Engineer: Our target, the tail attachment protein, offers a greasy helix face flanked by acidic side chains, next to a patch of strands. How does a nanobody cover that hydrophobic surface while accommodating the charges around it?

The target sequence is: MVDFAEIADLIADTVADEGLGETVVLTTVTAGTYDPATGLTTPSTTTASVQATIEEYEGAELIAGLGAAGDKKVSIPAAQLSAAPKPTDKVTVATIVYAVVSVRTERAGGVDLLYVLQCRKA

The starting nanobody is: EVQLQESGGGLVQAGGSLRLSCAASGSTSSLLLAGWYRQAPGKQREVVAVINIRGKPIYVDSVKGRFTISRDNAKNTVYLQMNSLKPEDTAVYYCNVIDLGGGFSFEWGKGTLVTVSS

Computed backbone of the complex, before any changes:
């Protein structure tokens, strides 16, 4: 049996340490909790700066419908996050905000290794 | 798909040396991380050494100073030079690659047996 948690850490370290990735900001929205004092439920947002690789979708992927022209494929090593990104999240690359269209999780041995986000300019 | 072929295993006396090779072929475009793992009978497969696309190696503590990982990107081949071998190094050694080009790929070789006799 392979220690996939160690592999997940090595993926994240490699992307961060070798200049293979760039910093992106993941903005997540979480459901709030009911506040009986106000009678309201207020959603919260959090941000995380992570190292990620950014690629374009290639011709075969576009033909297969896996992405659209102009979308970005943002690959985030999973060890940097406590939870998988969701389509309600946003990704900021430099100053440009992208909507998350879809998320694919690459797993092995019950461990998340990589999140692959299809991102579209808002 | 990526196909991996390990070679270089065998029987060696303690204190000896072996060099393992792992050739990658198929639809490889860029290999983010390549490495050697080993599995002794009845044990979990463990990391031995990994090397990134720029040639920076990372070793588990038990092999530092004895093993050297290297890669030849032109040949898509990863090497493990194993010196000062000990009986506890006896295991099946597996090559593994992680490739982000054209989609995520996580591939294992078939393994090569290393036996170190005392």
């Amino acid at each position: 049996m392979v220690d996939f948690a160690e592999i997940a850490d090595l993926i994240a370290d490699t992307v961060a340490d070798e200049g293979l990735g760039e910093t992106v900001v993941l903005t997540t929205v979480t459901a709030g909790t009911y506040d009986p004092a106000t009678g309201l439920t207020t959603p919260s947002t959090t941000t995380a700066s992570v190292q990620a690789t950014i690629e374009e979708y290639e011709g075969a992927e576009l033909i297969a419908g896996l992405g659209a022209a102009g979308d970005k494929k943002v690959s985030i090593p999973a060890a940097q996050l406590s939870a998988a990104p969701k389509p309600t999240d946003k990704v900021t690359v430099a100053t440009i905000v992208y909507a998350v269209v879809s998320v694919r999780t690459e797993r092995a041995g019950g461990v998340d290794l990589l999140y692959v986000l299809q991102c579209r300019k808002a | 798909e990526v196909q991996l072929q390990e070679s270089g295993g065998g029987l060696v006396q303690a204190g000896g040396s072996l060099r393992l090779s792992c050739a990658a072929s198929g639809s490889t475009s860029s290999l983010l991380l390549a490495g050697w793992y080993r599995q002794a009978p009845g044990k979990q497969r463990e990391v031995v050494a990994v090397i990134n696309i720029r040639g920076k190696p990372i070793y588990v503590d038990s092999v530092k100073g004895r093993f050297t990982i290297s890669r030849d990107n032109a040949k898509n081949t990863v090497y493990l030079q194993m010196n000062s071998l000990k009986p506890e190094d006896t295991a099946v050694y597996y090559c593994n690659v992680i490739d982000l080009g054209g989609g995520f790929s996580f591939e294992w070789g078939k393994g090569t047996l290393v036996t170190v006799s005392s």

Analyst: The starting binder lays L32, L33, V50, I58 and I98 along the target's helix, from L10 to V15, while its CDR2 meets the target's E18 and its CDR3 reaches the strands. Numbering is sequential along each chain. All structures and binding outcomes here are computer predictions, not measurements.

Engineer: Edits refer to the binder, then. Is F104Y, in CDR3, a predicted improvement or a regression from the start?

Analyst: Neither; it performs on par. The binder's F104 rests against the target's E106 and L114. Tyrosine keeps the ring and adds a hydroxyl, but the variant cannot be placed reliably, so what that hydroxyl does is unclear. The starting design remains the current lead.

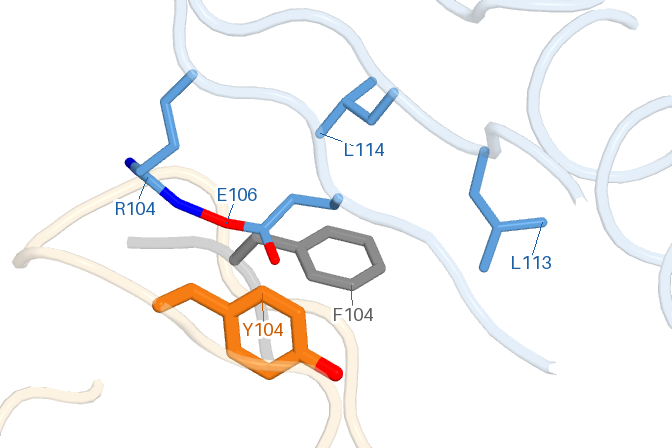
F104Y near the target's R104, E106, L113 and L114, with the old side chain gray, the new one orange and target residues blue. Here and below, any dashes link polar atoms that lie close in one sampled model; the discussion ignores those that don't recur across predictions.

Engineer: Any predicted binding penalty from V50I with R54Y, both in CDR2?

Analyst: Yes, a penalty. In the current lead, V50 touches the target's L10, and R54 lies against its E18, hydrogen-bonding to the backbone. Both replacements could crowd the helix, but the variant's placement is uncertain and neither edit can be singled out. Both are dropped.

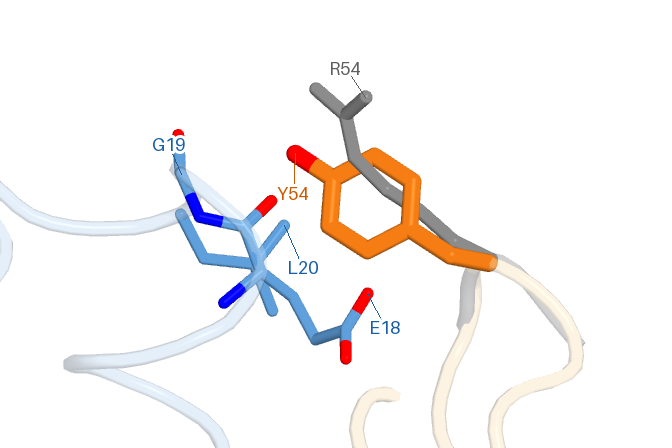
R54Y near the target's E18, G19 and L20, with the variant laid onto the earlier design's pose.

Engineer: Is the R54G variant modelled as a tighter or a looser binder than the current lead?

Analyst: Tighter. Glycine gives up the hydrogen bond to the target's E18 and only grazes that residue. The binder repositions: its framework residues Q44, R45 and W108 leave the target's M1 and V2, and its N52 gains a hydrogen bond to the target's T14. Removing the side chain may let CDR2 settle better against the helix. R54G joins the current lead.

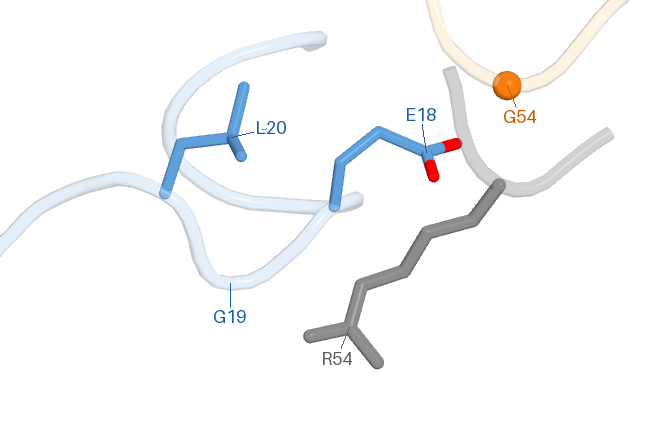
R54G beside the target's E18, G19 and L20.

Engineer: Categorise D99S, in CDR3: is it expected to enhance affinity, reduce it or be neutral?

Analyst: Affinity-enhancing, by prediction. Neither aspartate nor serine keeps in touch with the target, so contacts don't explain the gain. Shedding a negative charge might help near an acidic surface, or the loop's shape might benefit. D99S is carried forward.

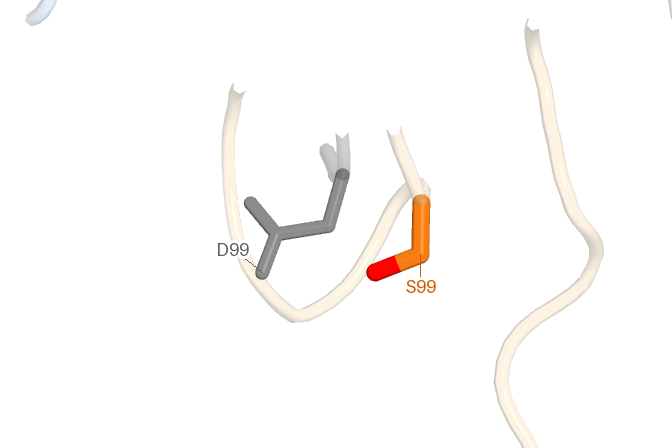
D99S, with no target residue close enough to be drawn.

Engineer: Does K56L, in CDR2, improve predicted binding or set it back?

Analyst: Neither. The lysine has no lasting contact with the target, and leucine only brushes the target's L10. That is presumably too little hydrophobic burial to matter, and K56 stays.

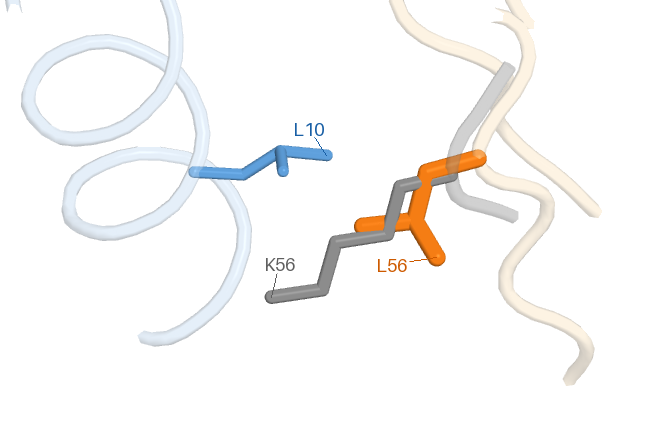
K56L near the target's L10.

Engineer: Is there a computed cost to F106A, in CDR3?

Analyst: None, and no bonus either. The binder's F106 sits against the target's A108 and L113, and alanine loses both as the binder reseats. Its V60, L100 and F104 pick up the target's M1, T53 and A108 respectively, while its L32, Y37 and V47 let go of T14, F4 and I7. These exchanges may cancel out. The current lead is unchanged.

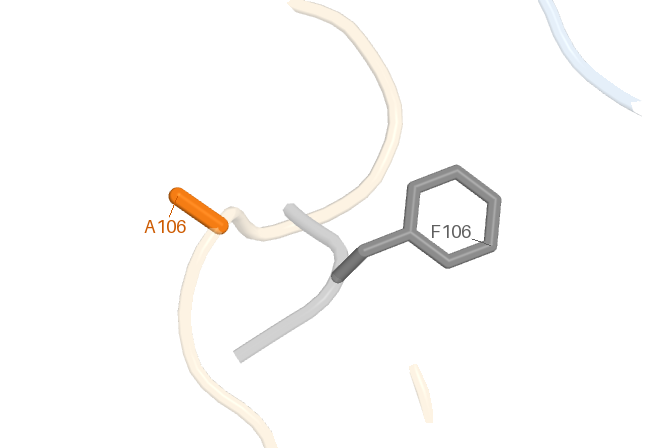
F106A, with the old binder laid onto the new pose and no target residue close enough to be drawn.

Engineer: With R54G and D99S in place, is F104Y predicted to bind more tightly or more loosely?

Analyst: Neither; modelled affinity matches the current lead. Phenylalanine touches the target's E106, whereas tyrosine lies against its T53, S75 and L114 and hydrogen-bonds to T53. The binder's F106 meanwhile loses the target's A108. A new hydrogen bond may only repay the cost of taking a hydroxyl out of water. F104 stays.

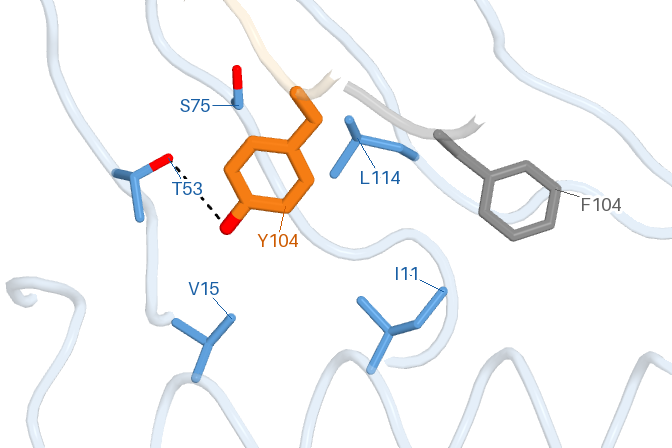
F104Y with the target's I11, V15, T53, S75 and L114, the old binder laid onto the new pose.

Engineer: How would you class the predicted effect of N52D, in CDR2?

Analyst: Affinity-reducing. The binder's N52 nestles against the target's T14 and hydrogen-bonds to it; aspartate loses that bond and hardly reaches the residue. The binder's L33 and I58 also lose the target's I11 and V2, respectively. Aspartate has nearly the same shape, so the likely trouble is swapping a hydrogen-bond donor for a negative charge beside an acidic helix. N52 stays.

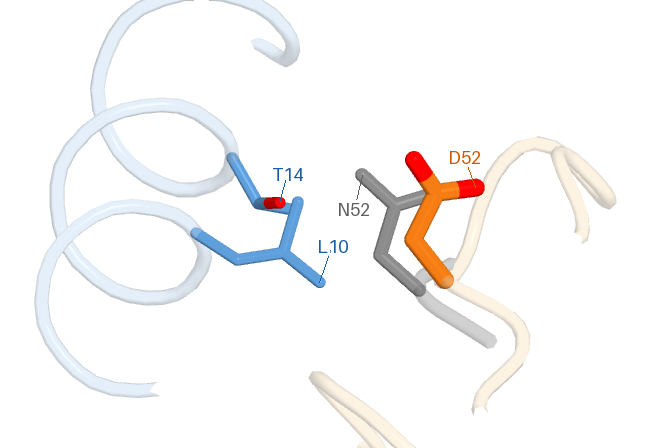
N52D beside the target's L10 and T14.

Engineer: Is F106L a step forward or back in predicted binding?

Analyst: Neither; it is on par. Where phenylalanine presses against the target's A108 and L113, leucine skims those two and the target's E106 and R107. Taken with the alanine variant, this suggests the ring is dispensable. The edit is not kept.

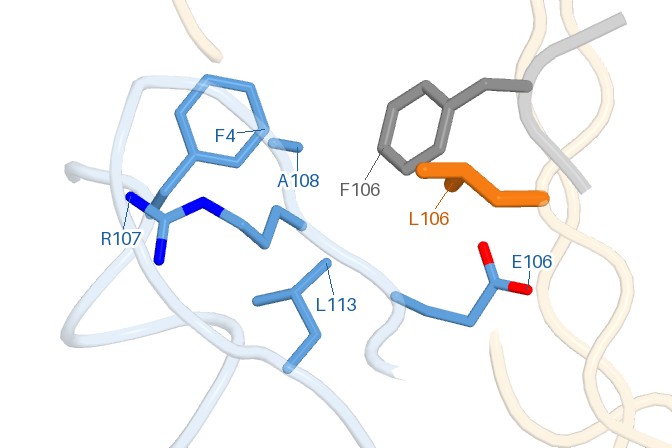
F106L among the target's F4, E106, R107, A108 and L113.

Engineer: Does I98M, in CDR3, carry a predicted penalty?

Analyst: No penalty, and no gain. Both side chains contact the target's I11, and the binder's L100 adds a contact with the target's T53. The flexible methionine seems to do the same hydrophobic job as the branched isoleucine. I98 stays.

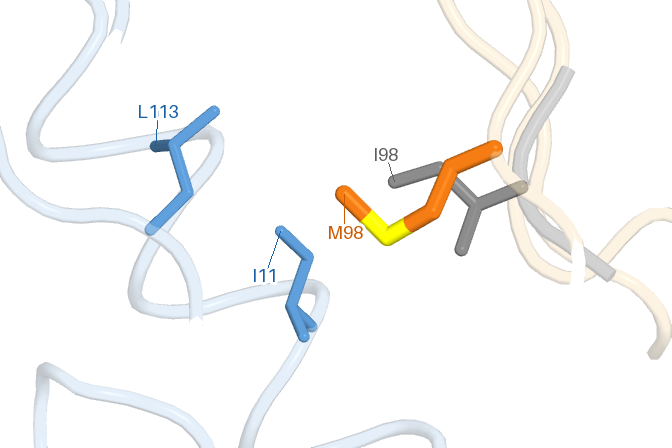
I98M near the target's I11 and L113.

Engineer: Should we expect tighter or looser binding from A34M, in CDR1?

Analyst: Tighter, in the prediction. Neither alanine nor methionine makes a sustained target contact. Elsewhere, the binder's L32 gains the target's I11, and its V47 loses the target's I7. The larger side chain may fill space within the nanobody and adjust how CDR1 is presented, though that is an inference. A34M enters the current lead.

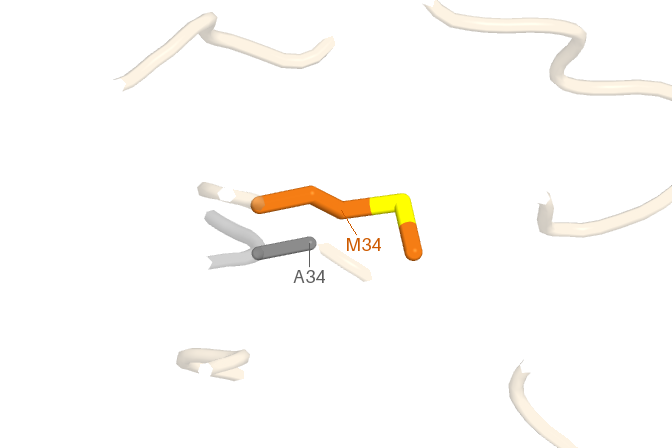
A34M, with no target residue near enough to be shown.

Engineer: Is L32I, also in CDR1, predicted to be enhancing, reducing or neutral for affinity?

Analyst: Neutral. Leucine spans the target's I11, T14 and V15, while isoleucine, which branches closer to the backbone, keeps only I11. The other contacts apparently add little here. The current lead retains L32.

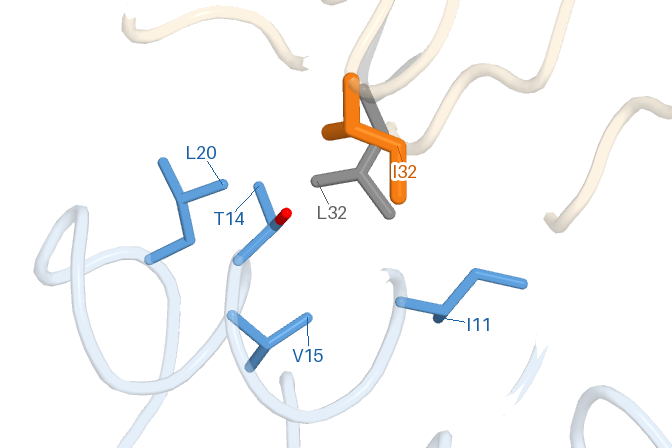
L32I with the target's I11, T14, V15 and L20.

Engineer: Next door in CDR1, is L31I a modelled improvement or a regression?

Analyst: Neither. This position does not engage the target with either side chain, so exchanging one hydrophobic isomer for another plausibly leaves the interface alone. L31 stays.

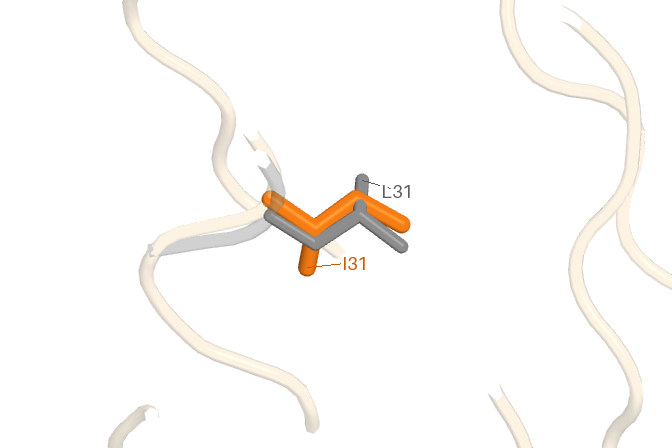
L31I, with no target residue within drawing range.

Engineer: Any expected binding penalty from I53F, in CDR2?

Analyst: Yes, there is one. Isoleucine and phenylalanine both lean on the target's E18, so the contacts offer no clear explanation. A broad, rigid ring may suit the end of the helix less well than a compact aliphatic group. I53 stays.

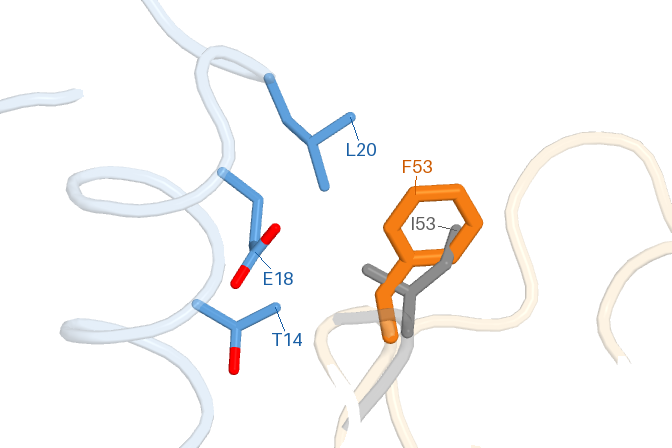
I53F near the target's T14, E18 and L20.

Engineer: Does N52Y tighten or loosen predicted binding?

Analyst: It comes out far looser. The asparagine that hydrogen-bonds to the target's T14 is gone, and no dependable arrangement emerges for the complex. Tyrosine may simply be too large. Together with the aspartate variant, this points to a position that needs a small, neutral polar group. The edit is dropped.

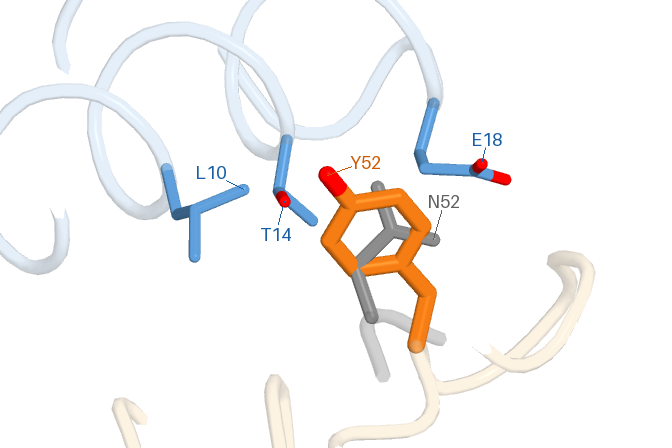
N52Y with the target's L10, T14 and E18.

Engineer: Categorise the predicted effect of G54T in CDR2 together with L100T in CDR3.

Analyst: Strongly affinity-reducing. Where glycine grazed the target's E18, T54 contacts it and forms a hydrogen bond. But T100 gives up leucine's hydrophobic contact with the target's L114 and only brushes its T53 and E55. The binder's L32 also loses the target's I11 and T14, and its G102 backbone loses a hydrogen bond to the target's E55. Either edit could be responsible, and neither is kept.

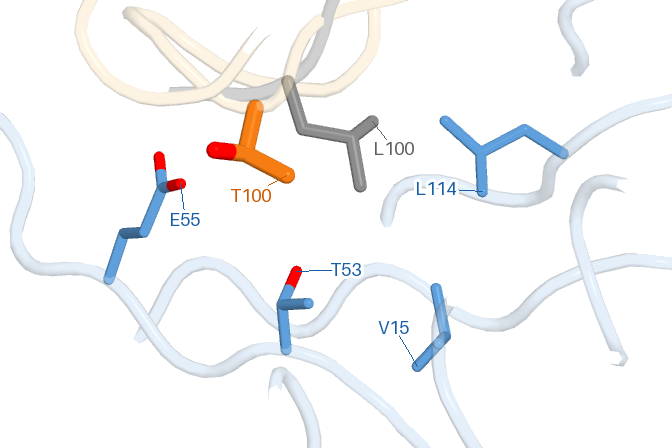
L100T with the target's V15, T53, E55 and L114.

Engineer: Is L32I combined with F106N a predicted improvement or a regression?

Analyst: An improvement. As before, I32 holds the target's I11 and releases T14 and V15. The binder's F106, which now contacts the target's F4, A108 and L113, becomes an asparagine that just reaches A108. Fewer contacts don't explain a gain. Since L32I alone is neutral on this same lead, the benefit probably comes from F106N or from the pairing. Both edits join the current lead.

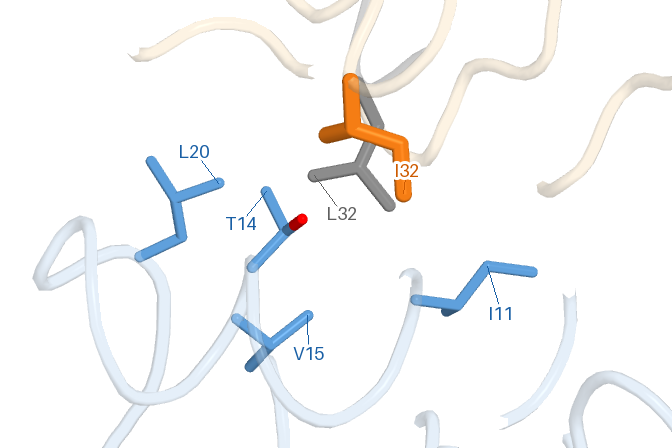
L32I beside the target's I11, T14, V15 and L20.

Engineer: Is any binding penalty predicted for G54L?

Analyst: Yes, a large one. Glycine sits lightly by the target's E18, whereas leucine rests against its D17, putting a greasy group beside a carboxylate. Arginine also does worse than glycine here, and the paired variants carrying tyrosine or threonine both lose ground. That suggests this turn needs glycine's small size or backbone freedom. G54 stays.

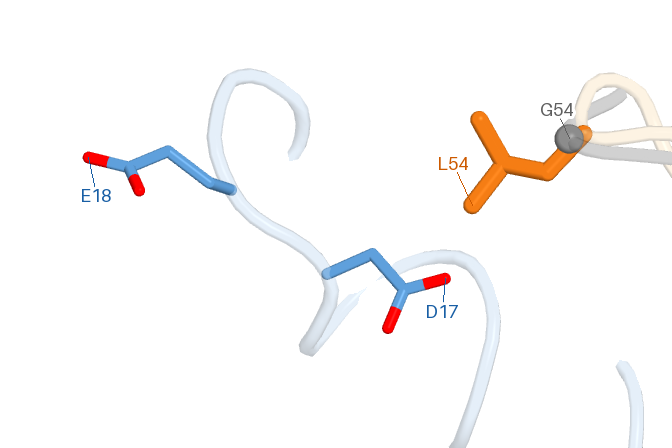
G54L beside the target's D17 and E18.

Engineer: Which design comes out best overall?

Analyst: The one carrying L32I, A34M, R54G, D99S and F106N. It is predicted to bind far better than the start, with a confidently modelled interface.

Its sequence is: EVQLQESGGGLVQAGGSLRLSCAASGSTSSLILMGWYRQAPGKQREVVAVINIGGKPIYVDSVKGRFTISRDNAKNTVYLQMNSLKPEDTAVYYCNVISLGGGFSNEWGKGTLVTVSS

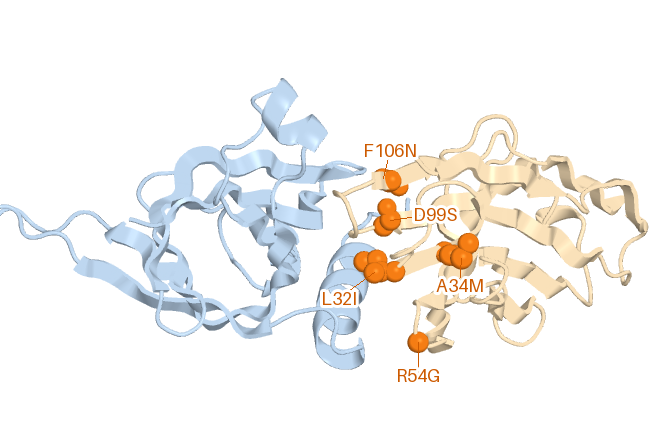
The final complex, with the target pale blue, the binder pale orange and side chains that differ from the start as orange spheres.

Engineer: So what does this target want from a binder?

Analyst: The predictions favor aliphatic cover for the helix: the binder's I32, L33, V50 and I58 lie over the target's I7, L10 and I11. The framework's Y37 and V47 meet the target's F4 and V2. In CDR2, they favor a neutral asparagine at 52 to hydrogen-bond with the target's T14, isoleucine at 53 against its E18, and glycine at 54.

On the strands, the binder's L100 and F104 cover the target's L114, and its G102 backbone hydrogen-bonds to the target's E55. Tyrosine serves about as well at 104, and 106 needs no ring, with asparagine favored there alongside I32. Methionine at 34 and serine at 99 help predicted binding without steady contacts of their own.

The predictions argue against negative charge or bulk at binder position 52, phenylalanine at 53, and a large side chain at 54. Extra contacts and hydrogen bonds are no guarantee of better modelled binding here, and the close fit of CDR2 to the helix appears to be the feature most worth protecting.